Client: My target is V-type proton ATPase subunit E from Synergistales, or possibly one domain of it: MSLAEIKKKIETEARTEADAILAEARAEADRIKKEAEKEIKSIEGTYGERFSSEQPEILRRRKIVASLDVNRIELGIKQQAISESFKGAVNQLAGLSKDKYLSLAEKLLLKSVESGDEAVLVSPEEKHITAEWLSGFNEKHGKKLTLGEKRIKASGGFVLKSGNIETNCTWEMLVRWIRDDLEAEVAKRLFSA

My starting design is an 86-residue minibinder: GKFFRIFRILDPEIMAVIVEALIKSTKKLIREVEEEQKELKEKMKKNGGDDEKSRQILEVLKIMLKVLRKILKILEVILKEIKKAM

In silico complex, binder last:
């Protein structure tokens, strides 16, 4: 087994584990959502059945219903706040200083390059990953990467192309890759406290 | 837990950059919501009172700020955890 085959096997096993972690987090999030929906429906049913009869209990029930409505609103706000934070993160990555931007690009290239002669595809608005920078990267790391003529739609980062295989390392994909796991961790801490 | 499994897949240095971007995004959102809240309070004061719609919006903004500040604190803890792995 060659070194390249060993590296690919390790990367495949890490990807399989990542997929399993993401699937588990999604299943737990779905279970929590279904439990919350079931509880809300049960409370709404109880409220409807008992609303018709008693003035003293009407005030107490209205306080309980108002509390439940606030909790439903808070859940929606928590989900929106998390979503807006992740949307803004792509823009923050696009606005990184040249040095930090290129440091991140270098790390991603080193992790994603296989053959060493891939085409690097960037957006028309790309300002930091230039042919000059890539030439320096090639010399430093012993690679033969080229800037591709095809342009991609991205806020930053790149796509590596080798034949028919494309590896997406754009800022949008990087944030999306992490979002499912990190969003679940943030939500877990947010809801348990 | 599952957060440490993510470290085996992603370089802690890459994760730190992303979490720092999330922190900056969250701080920007807090400032934007605080400014909206201030502007709404000033409009309600000038119009000699409040209506039910303005009260509801103000309450939503209060809840949003509370949630965003909690998210920021959580992200700062997560960043410290990532930096220990570096």
């Amino acid at each position: 087994m060659s070194l390249a085959e060993i590296k690919k096997k390790i990367e495949t096993e890490a990807r399989t584990e990542a997929d399993a972690i993401l699937a588990e987090a999604r299943a737990e999030a779905d279970r929590i959502k279904k439990e919350a929906e079931k509880e809300i429906k049960s409370i709404e049913g109880t409220y409807g059945e008992r609303f018709s009869s008693e003035q003293p209990e009407i005030l107490r029930r209205r306080k309980i219903v108002a509390s439940l409505d606030v909790n439903r609103i808070e859940l929606g706000i928590k989900q929106q706040a998390i979503s807006e934070s992740f949307k803004g993160a792509v823009n923050q990555l696009a606005g990184l200083s040249k040095d930090k931007y290129l440091s991140l690009a270098e790390k991603l290239l080193l992790k994603s390059v296989e053959s060493g002669d891939e085409a690097v595809l960037v957006s028309p608005e790309e300002k930091h990953i230039t042919a000059e920078w890539l030439s320096g990267f090639n010399e430093k790391h012993g690679k033969k990467l080229t800037l591709g003529e095809k342009r991609i739609k991205a806020s930053g980062g790149f796509v590596l192309k080798s034949g028919n295989i494309e590896t997406n390392c754009t800022w949008e994909m990087l944030v999306r890759w992490i979002r499912d796991d990190l969003e679940a961790e943030v939500a877990k801490r947010l809801f348990s406290a | 837990g599952k957060f440490f499994r993510i470290f085996r897949i992603l370089d802690p240095e890459i994760m730190a950059v992303i979490v720092e971007a999330l922190i900056k995004s969250t701080k920007k959102l807090i400032r934007e919501v605080e400014e909206e809240q201030k502007e709404l309070k000033e409009k309600m004061k000038k119009n000699g009172g409040d209506d039910e719609k303005s009260r509801q919006i103000l309450e939503v903004l209060k809840i949003m700020l509370k949630v965003l500040r909690k998210i920021l604190k959580i992200l700062e803890v997560i960043l410290k955890e990532i930096k220990k792995a570096m």

How does it sit?

Consultant: Every structure and binding effect here is computed, not measured. The binder's second helix lies along target S85, A89 and L93, also reaching L174 and I178. Its third helix covers target I77 to I82 and V186 to L190. Binder E13 and E81 form salt bridges with target K107 and R189.

Client: What do the substitutions V17F and I63W do? Binder V17 grazes target L93, L96 and L104, while I63 meets E74 and I77.

Consultant: The mutant ranks about level with the start, which stays the incumbent. F17 reaches target L96, K100, L104 and K107, and W63 keeps only I77. Gains and losses may cancel.

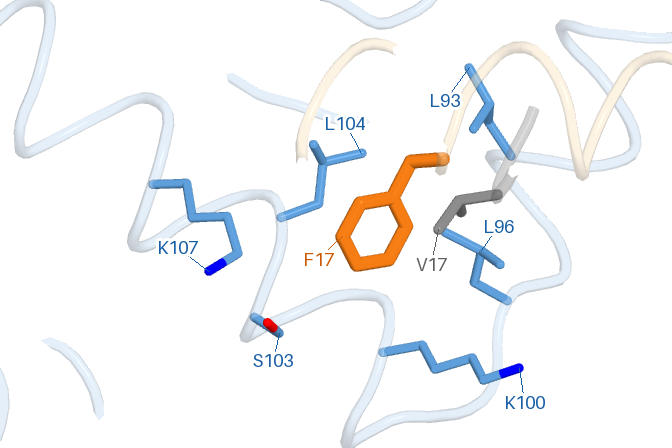
V17F near target L96, K100, L104 and K107, with the old side chain gray, the new one orange and target residues blue. Dashes in these pictures mark polar contacts in a single prediction; some don't hold up in repeat predictions, and the text doesn't count them.

Client: And I18L with V67T? I18 rests against target L174 and I178, V67 against K78.

Consultant: Predicted affinity hardly moves. L18 adds target L93 and T67 adds A81 and L190, but binder A21 loses target A89.

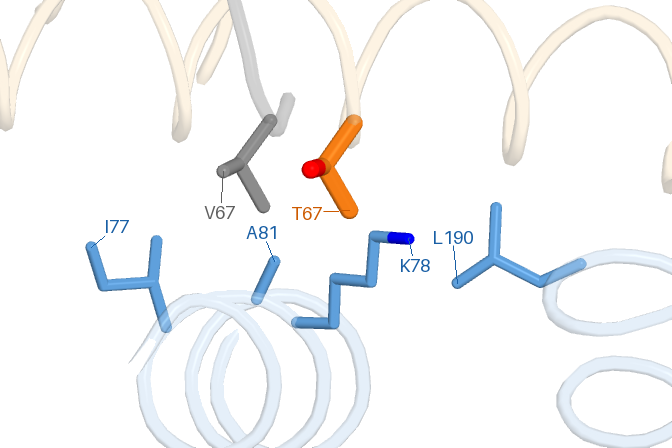
V67T beside target K78, A81 and L190.

Client: L22 contacts target S85, F86, A89 and L182. What about L22A?

Consultant: It ranks much the same. The binder resettles and alanine keeps only target F86, so leucine's bulk seems dispensable.

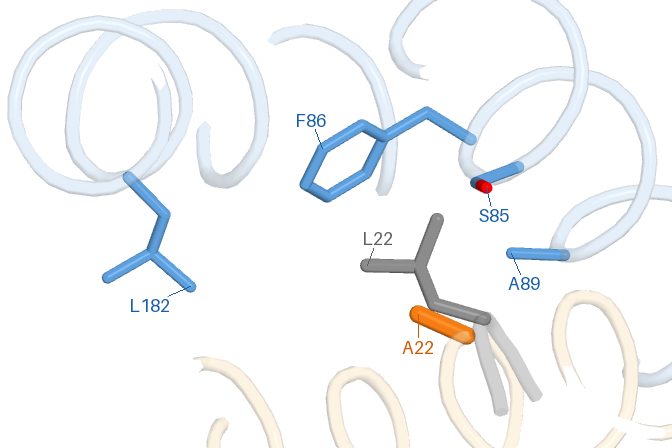
L22A with target S85, F86, A89 and L182.

Client: K2A plus A21Y? K2 has no lasting partner, and A21 sits against target A89 and L93.

Consultant: This mutant ranks far worse, and its placement is too uncertain to read contacts from. Tyrosine may not fit where a methyl group faces the target helix, though K2A could contribute.

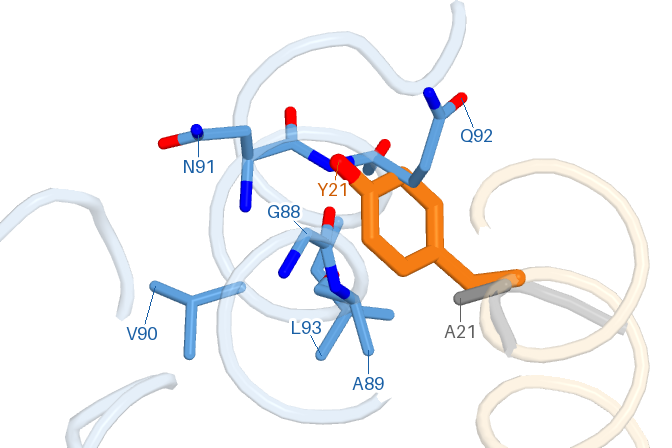
A21Y laid onto the earlier pose, near target A89, Q92 and L93.

Client: I9L with E81Y? I9 makes no persistent contact, while E81 pairs with target R189.

Consultant: Predicted affinity is essentially unchanged. L9 finds target L108, K111 and S112, and Y81 gives up the salt bridge. New hydrophobic contact may offset the lost charge pair.

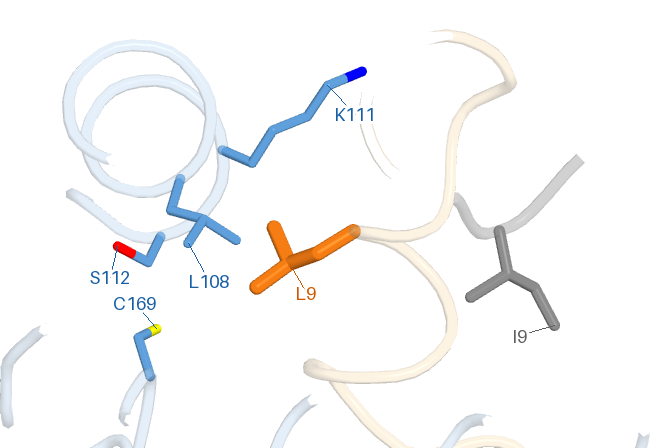
I9L near target L108, K111 and S112, with the old binder laid onto the new pose.

Client: K2P with L22V? Again, K2 is free and L22 meets target S85, F86, A89 and L182.

Consultant: Predicted affinity is higher, and this mutant becomes the incumbent. P2 stays off the target, while V22 keeps S85, F86 and A89 but releases L182. Valine may fit the repositioned helix more snugly, but alanine brings no gain there, and the proline could share the credit.

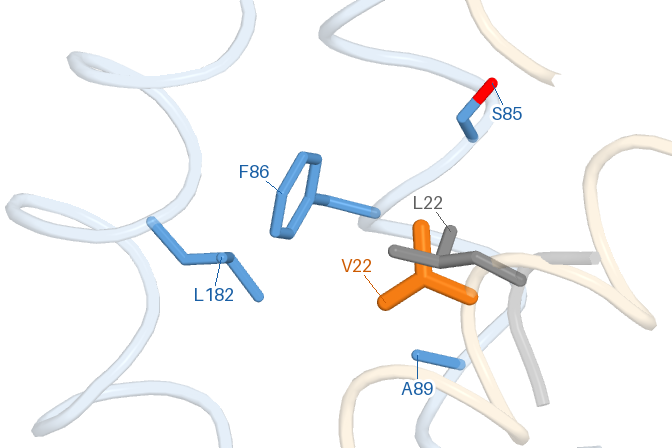
L22V with target S85, F86, A89 and L182.

Client: Q56 has no regular partner. How does Q56E fare?

Consultant: It ranks alongside the incumbent. The glutamate finds no partner either, and binder I9 slips off target W177.

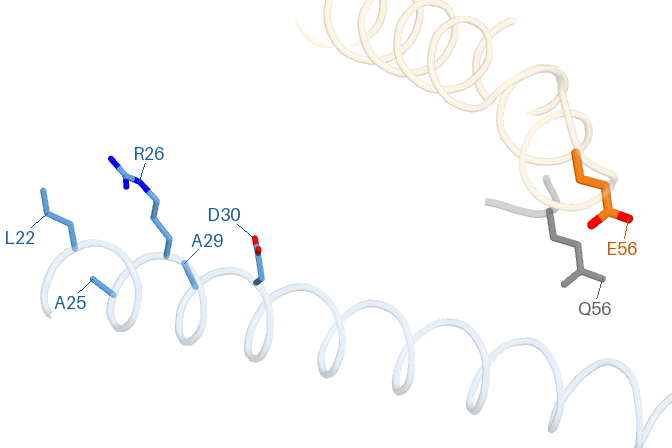
Q56E with target A25, R26 and D30.

Client: R5Q with A21I? R5 is unengaged, and A21 touches target A89 and L93.

Consultant: The pair is predicted to destabilize the complex. Q5 remains free, while I21 adds target Q92 and L96 as the binder moves. As with tyrosine, a bulkier residue may prop the helices apart.

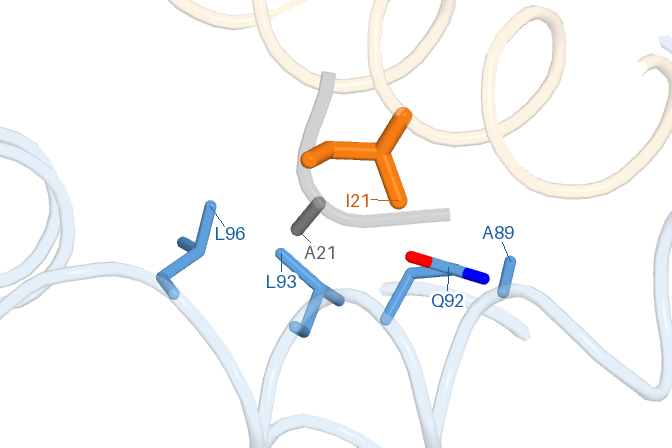
A21I among target A89, Q92, L93 and L96.

Client: What about R8K, where the arginine has no stable contact?

Consultant: The ranking holds steady. Lysine keeps the charge and likewise stays clear of the target.

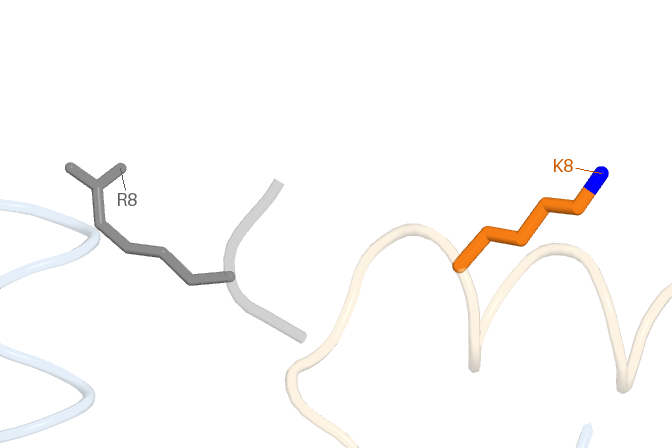
R8K, with the old binder laid onto the new pose and no target residue close enough to draw.

Client: And Q56R, at that unpartnered glutamine?

Consultant: Predicted affinity stays put. R56 forms nothing lasting, although binder F7 gains target W177. Neither charge seems to matter at 56.

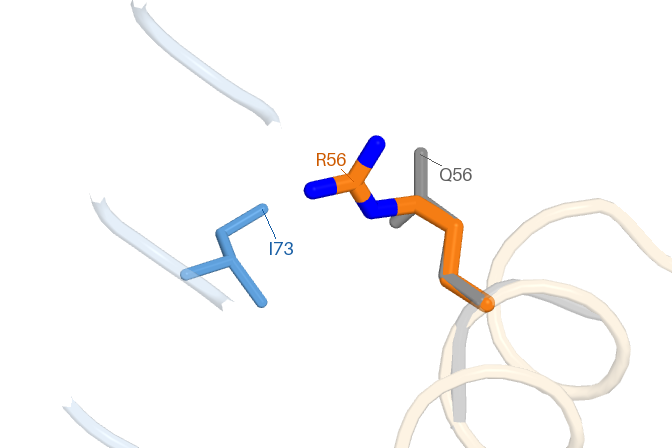
Q56R near target I73, with the old binder laid onto the new pose.

Client: What does R5Q do alone, given that R5 is free?

Consultant: It ranks about even. Q5 is also free, and binder I9 loses target W177. This points to A21I as the cause of the pair's decline.

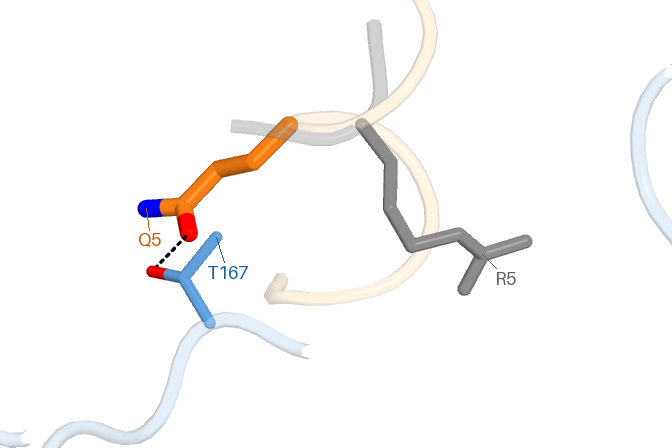
R5Q near target T167, with the old binder laid onto the new pose.

Client: I74 lies against target V186, R189 and L190. What happens with I74P?

Consultant: It is predicted to stabilize the complex and becomes the incumbent. P74 keeps those partners, but the binder reseats. Its S25 gains contact with target A89, including a hydrogen bond to the backbone, and V67 gains I82. Meanwhile binder M64 loses target I77, and I71 loses A81 and I82. Proline usually disturbs a helix, so a local bend may allow a better overall fit.

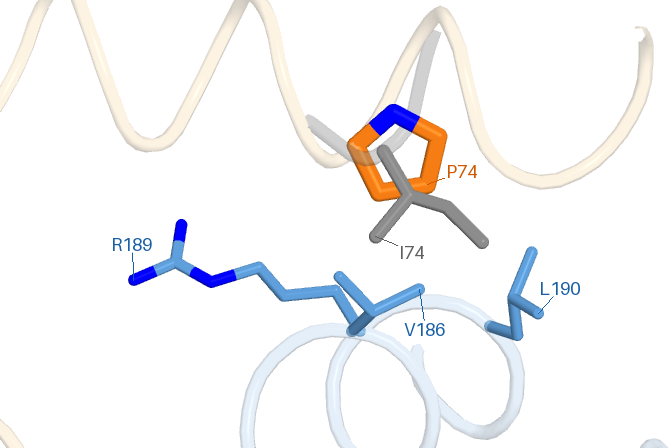
I74P against target V186, R189 and L190.

Client: I18L by itself? I18 still meets target L174 and I178.

Consultant: Predicted affinity is comparable. L18 adds target L93, and binder E52 forms a salt bridge with target R26. Either hydrophobic shape seems to serve.

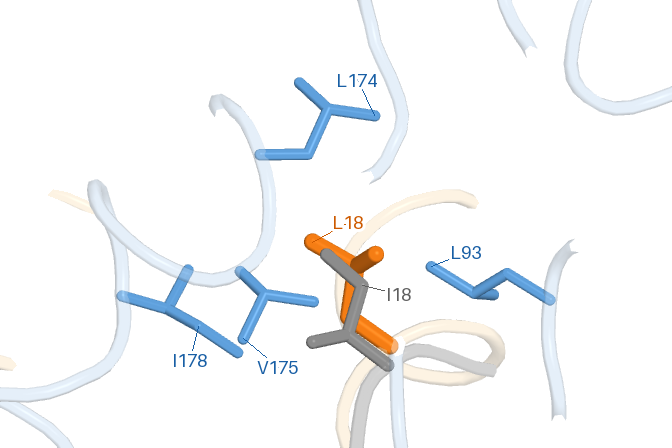
I18L with target L93, L174 and I178.

Client: K70 leans on target L190. How about K70E?

Consultant: Predicted affinity is lower. E70 only brushes target L190, and binder S25 loses some contact with target A89. Lysine's longer hydrocarbon stem probably covers the leucine better, though the reversed charge may also matter.

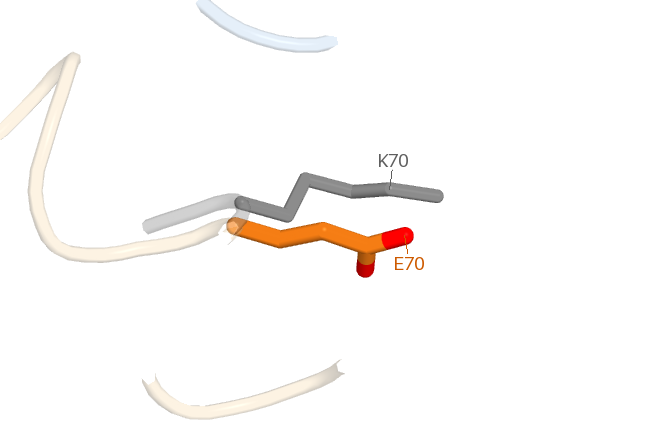
K70E, with the old binder laid onto the new pose and no target residue close enough to draw.

Client: G1E with I6K? G1 is free, and I6 touches target D181.

Consultant: The mutant ranks no differently. E1 has no partner, and K6 merely skims target D181. Opposite charges nearby do not guarantee a salt bridge.

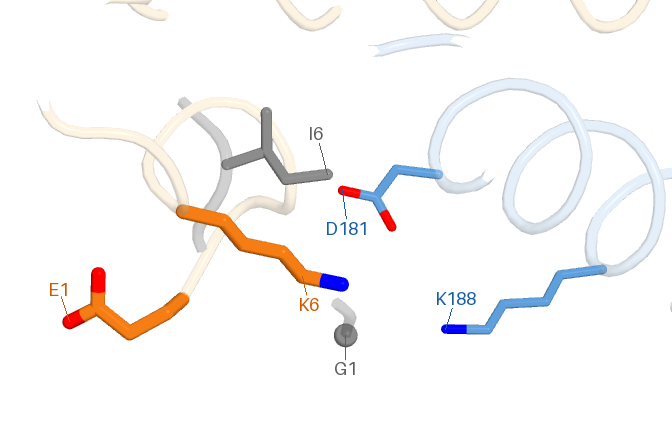
I6K and G1E, with target D181 and K188.

Client: V17E with L68F? V17 lightly contacts target L93, L96 and L104, and L68 rests on A81.

Consultant: Predicted affinity barely changes. E17 grazes target L93, L96 and K100, F68 keeps A81, and binder V67 gains A81 too. Position 17 looks peripheral, accommodating a ring or an acid.

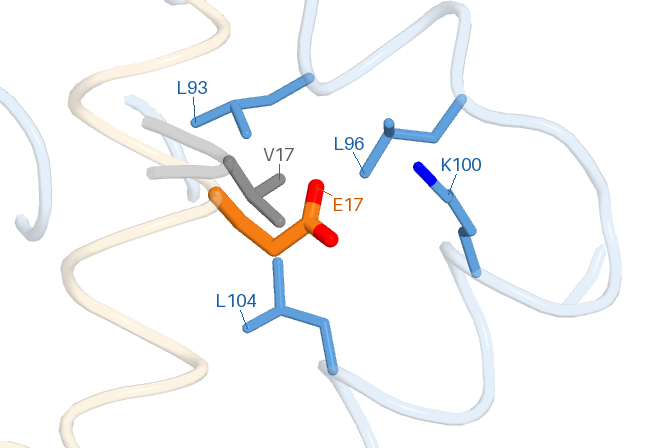
V17E near target L93, L96, K100 and L104.

Client: V22L with E59A? V22 now touches target F86 and A89, while E59 has no fixed partner.

Consultant: It ranks worse. L22 adds target S85 and A59 stays free, but binder F3 loses target E185 and S25 loses some contact with A89. This fits a preference for valine over leucine, though E59A's share is unresolved.

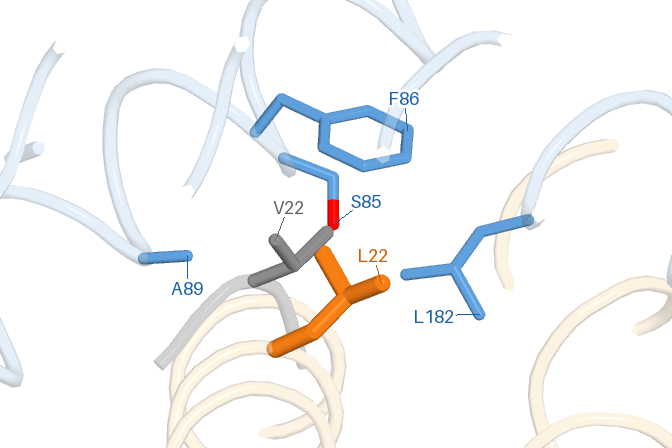
V22L with target S85, F86, A89 and L182.

Client: I18L with E32Q? I18 contacts target L174 and I178, and E32 is unengaged.

Consultant: The ranking is similar. L18 again adds target L93, and Q32 stays free. Binder R5 gains a salt bridge with target D181, while I14 loses L108.

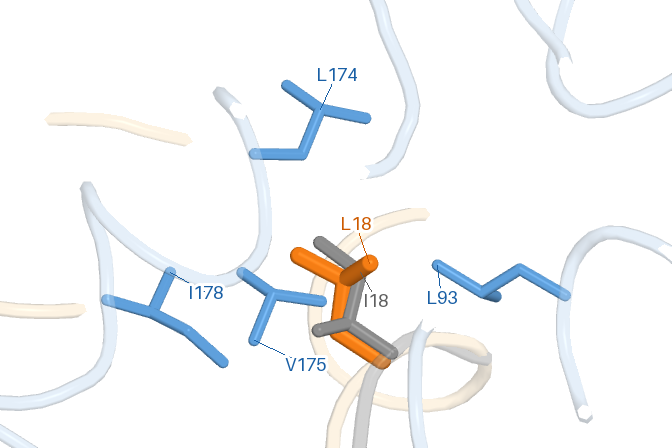
I18L beside target L93, L174 and I178.

Client: Which design comes out best?

Consultant: The one carrying K2P, L22V and I74P. It ranks far better than the start, with a confidently predicted interface: GPFFRIFRILDPEIMAVIVEAVIKSTKKLIREVEEEQKELKEKMKKNGGDDEKSRQILEVLKIMLKVLRKILKPLEVILKEIKKAM

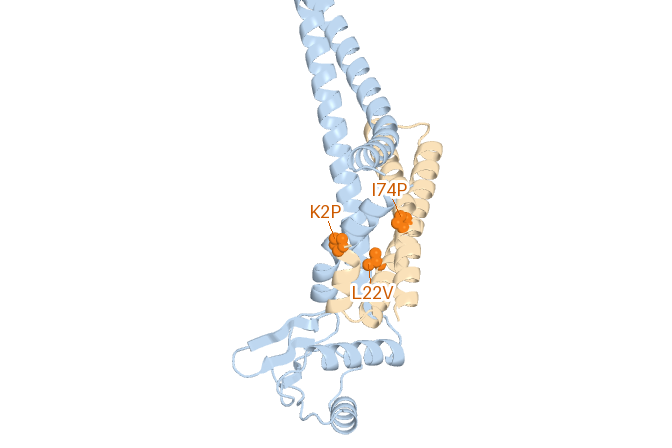
The final complex, with the target pale blue, the binder pale orange and side chains that differ from the start as orange spheres.

Client: So what does this target want?

Consultant: The predictions favor a mostly hydrophobic face with compact residues against the target helix around A89: alanine at binder 21, valine at 22, and S25 and T26 donating hydrogen bonds to the target's S85, with S25 also bonding to A89. Isoleucine or leucine at binder 18 covers target L174 and I178. Binder I71, P74, L75 and I78 cover the patch formed by target L182, V186 and L190, flanked by K70's long stem. The proline's benefit may be specific to this scaffold.

Binder E13 and E81 pair with target K107 and R189, although the latter pair seems expendable. Binder positions 5, 8, 17 and 56 tolerate the changes tried. The predictions argue against bulk at 21, glutamate at 70 and, less certainly, leucine at 22. Extra contacts alone often leave predicted affinity no higher, so how the helices seat appears to matter more.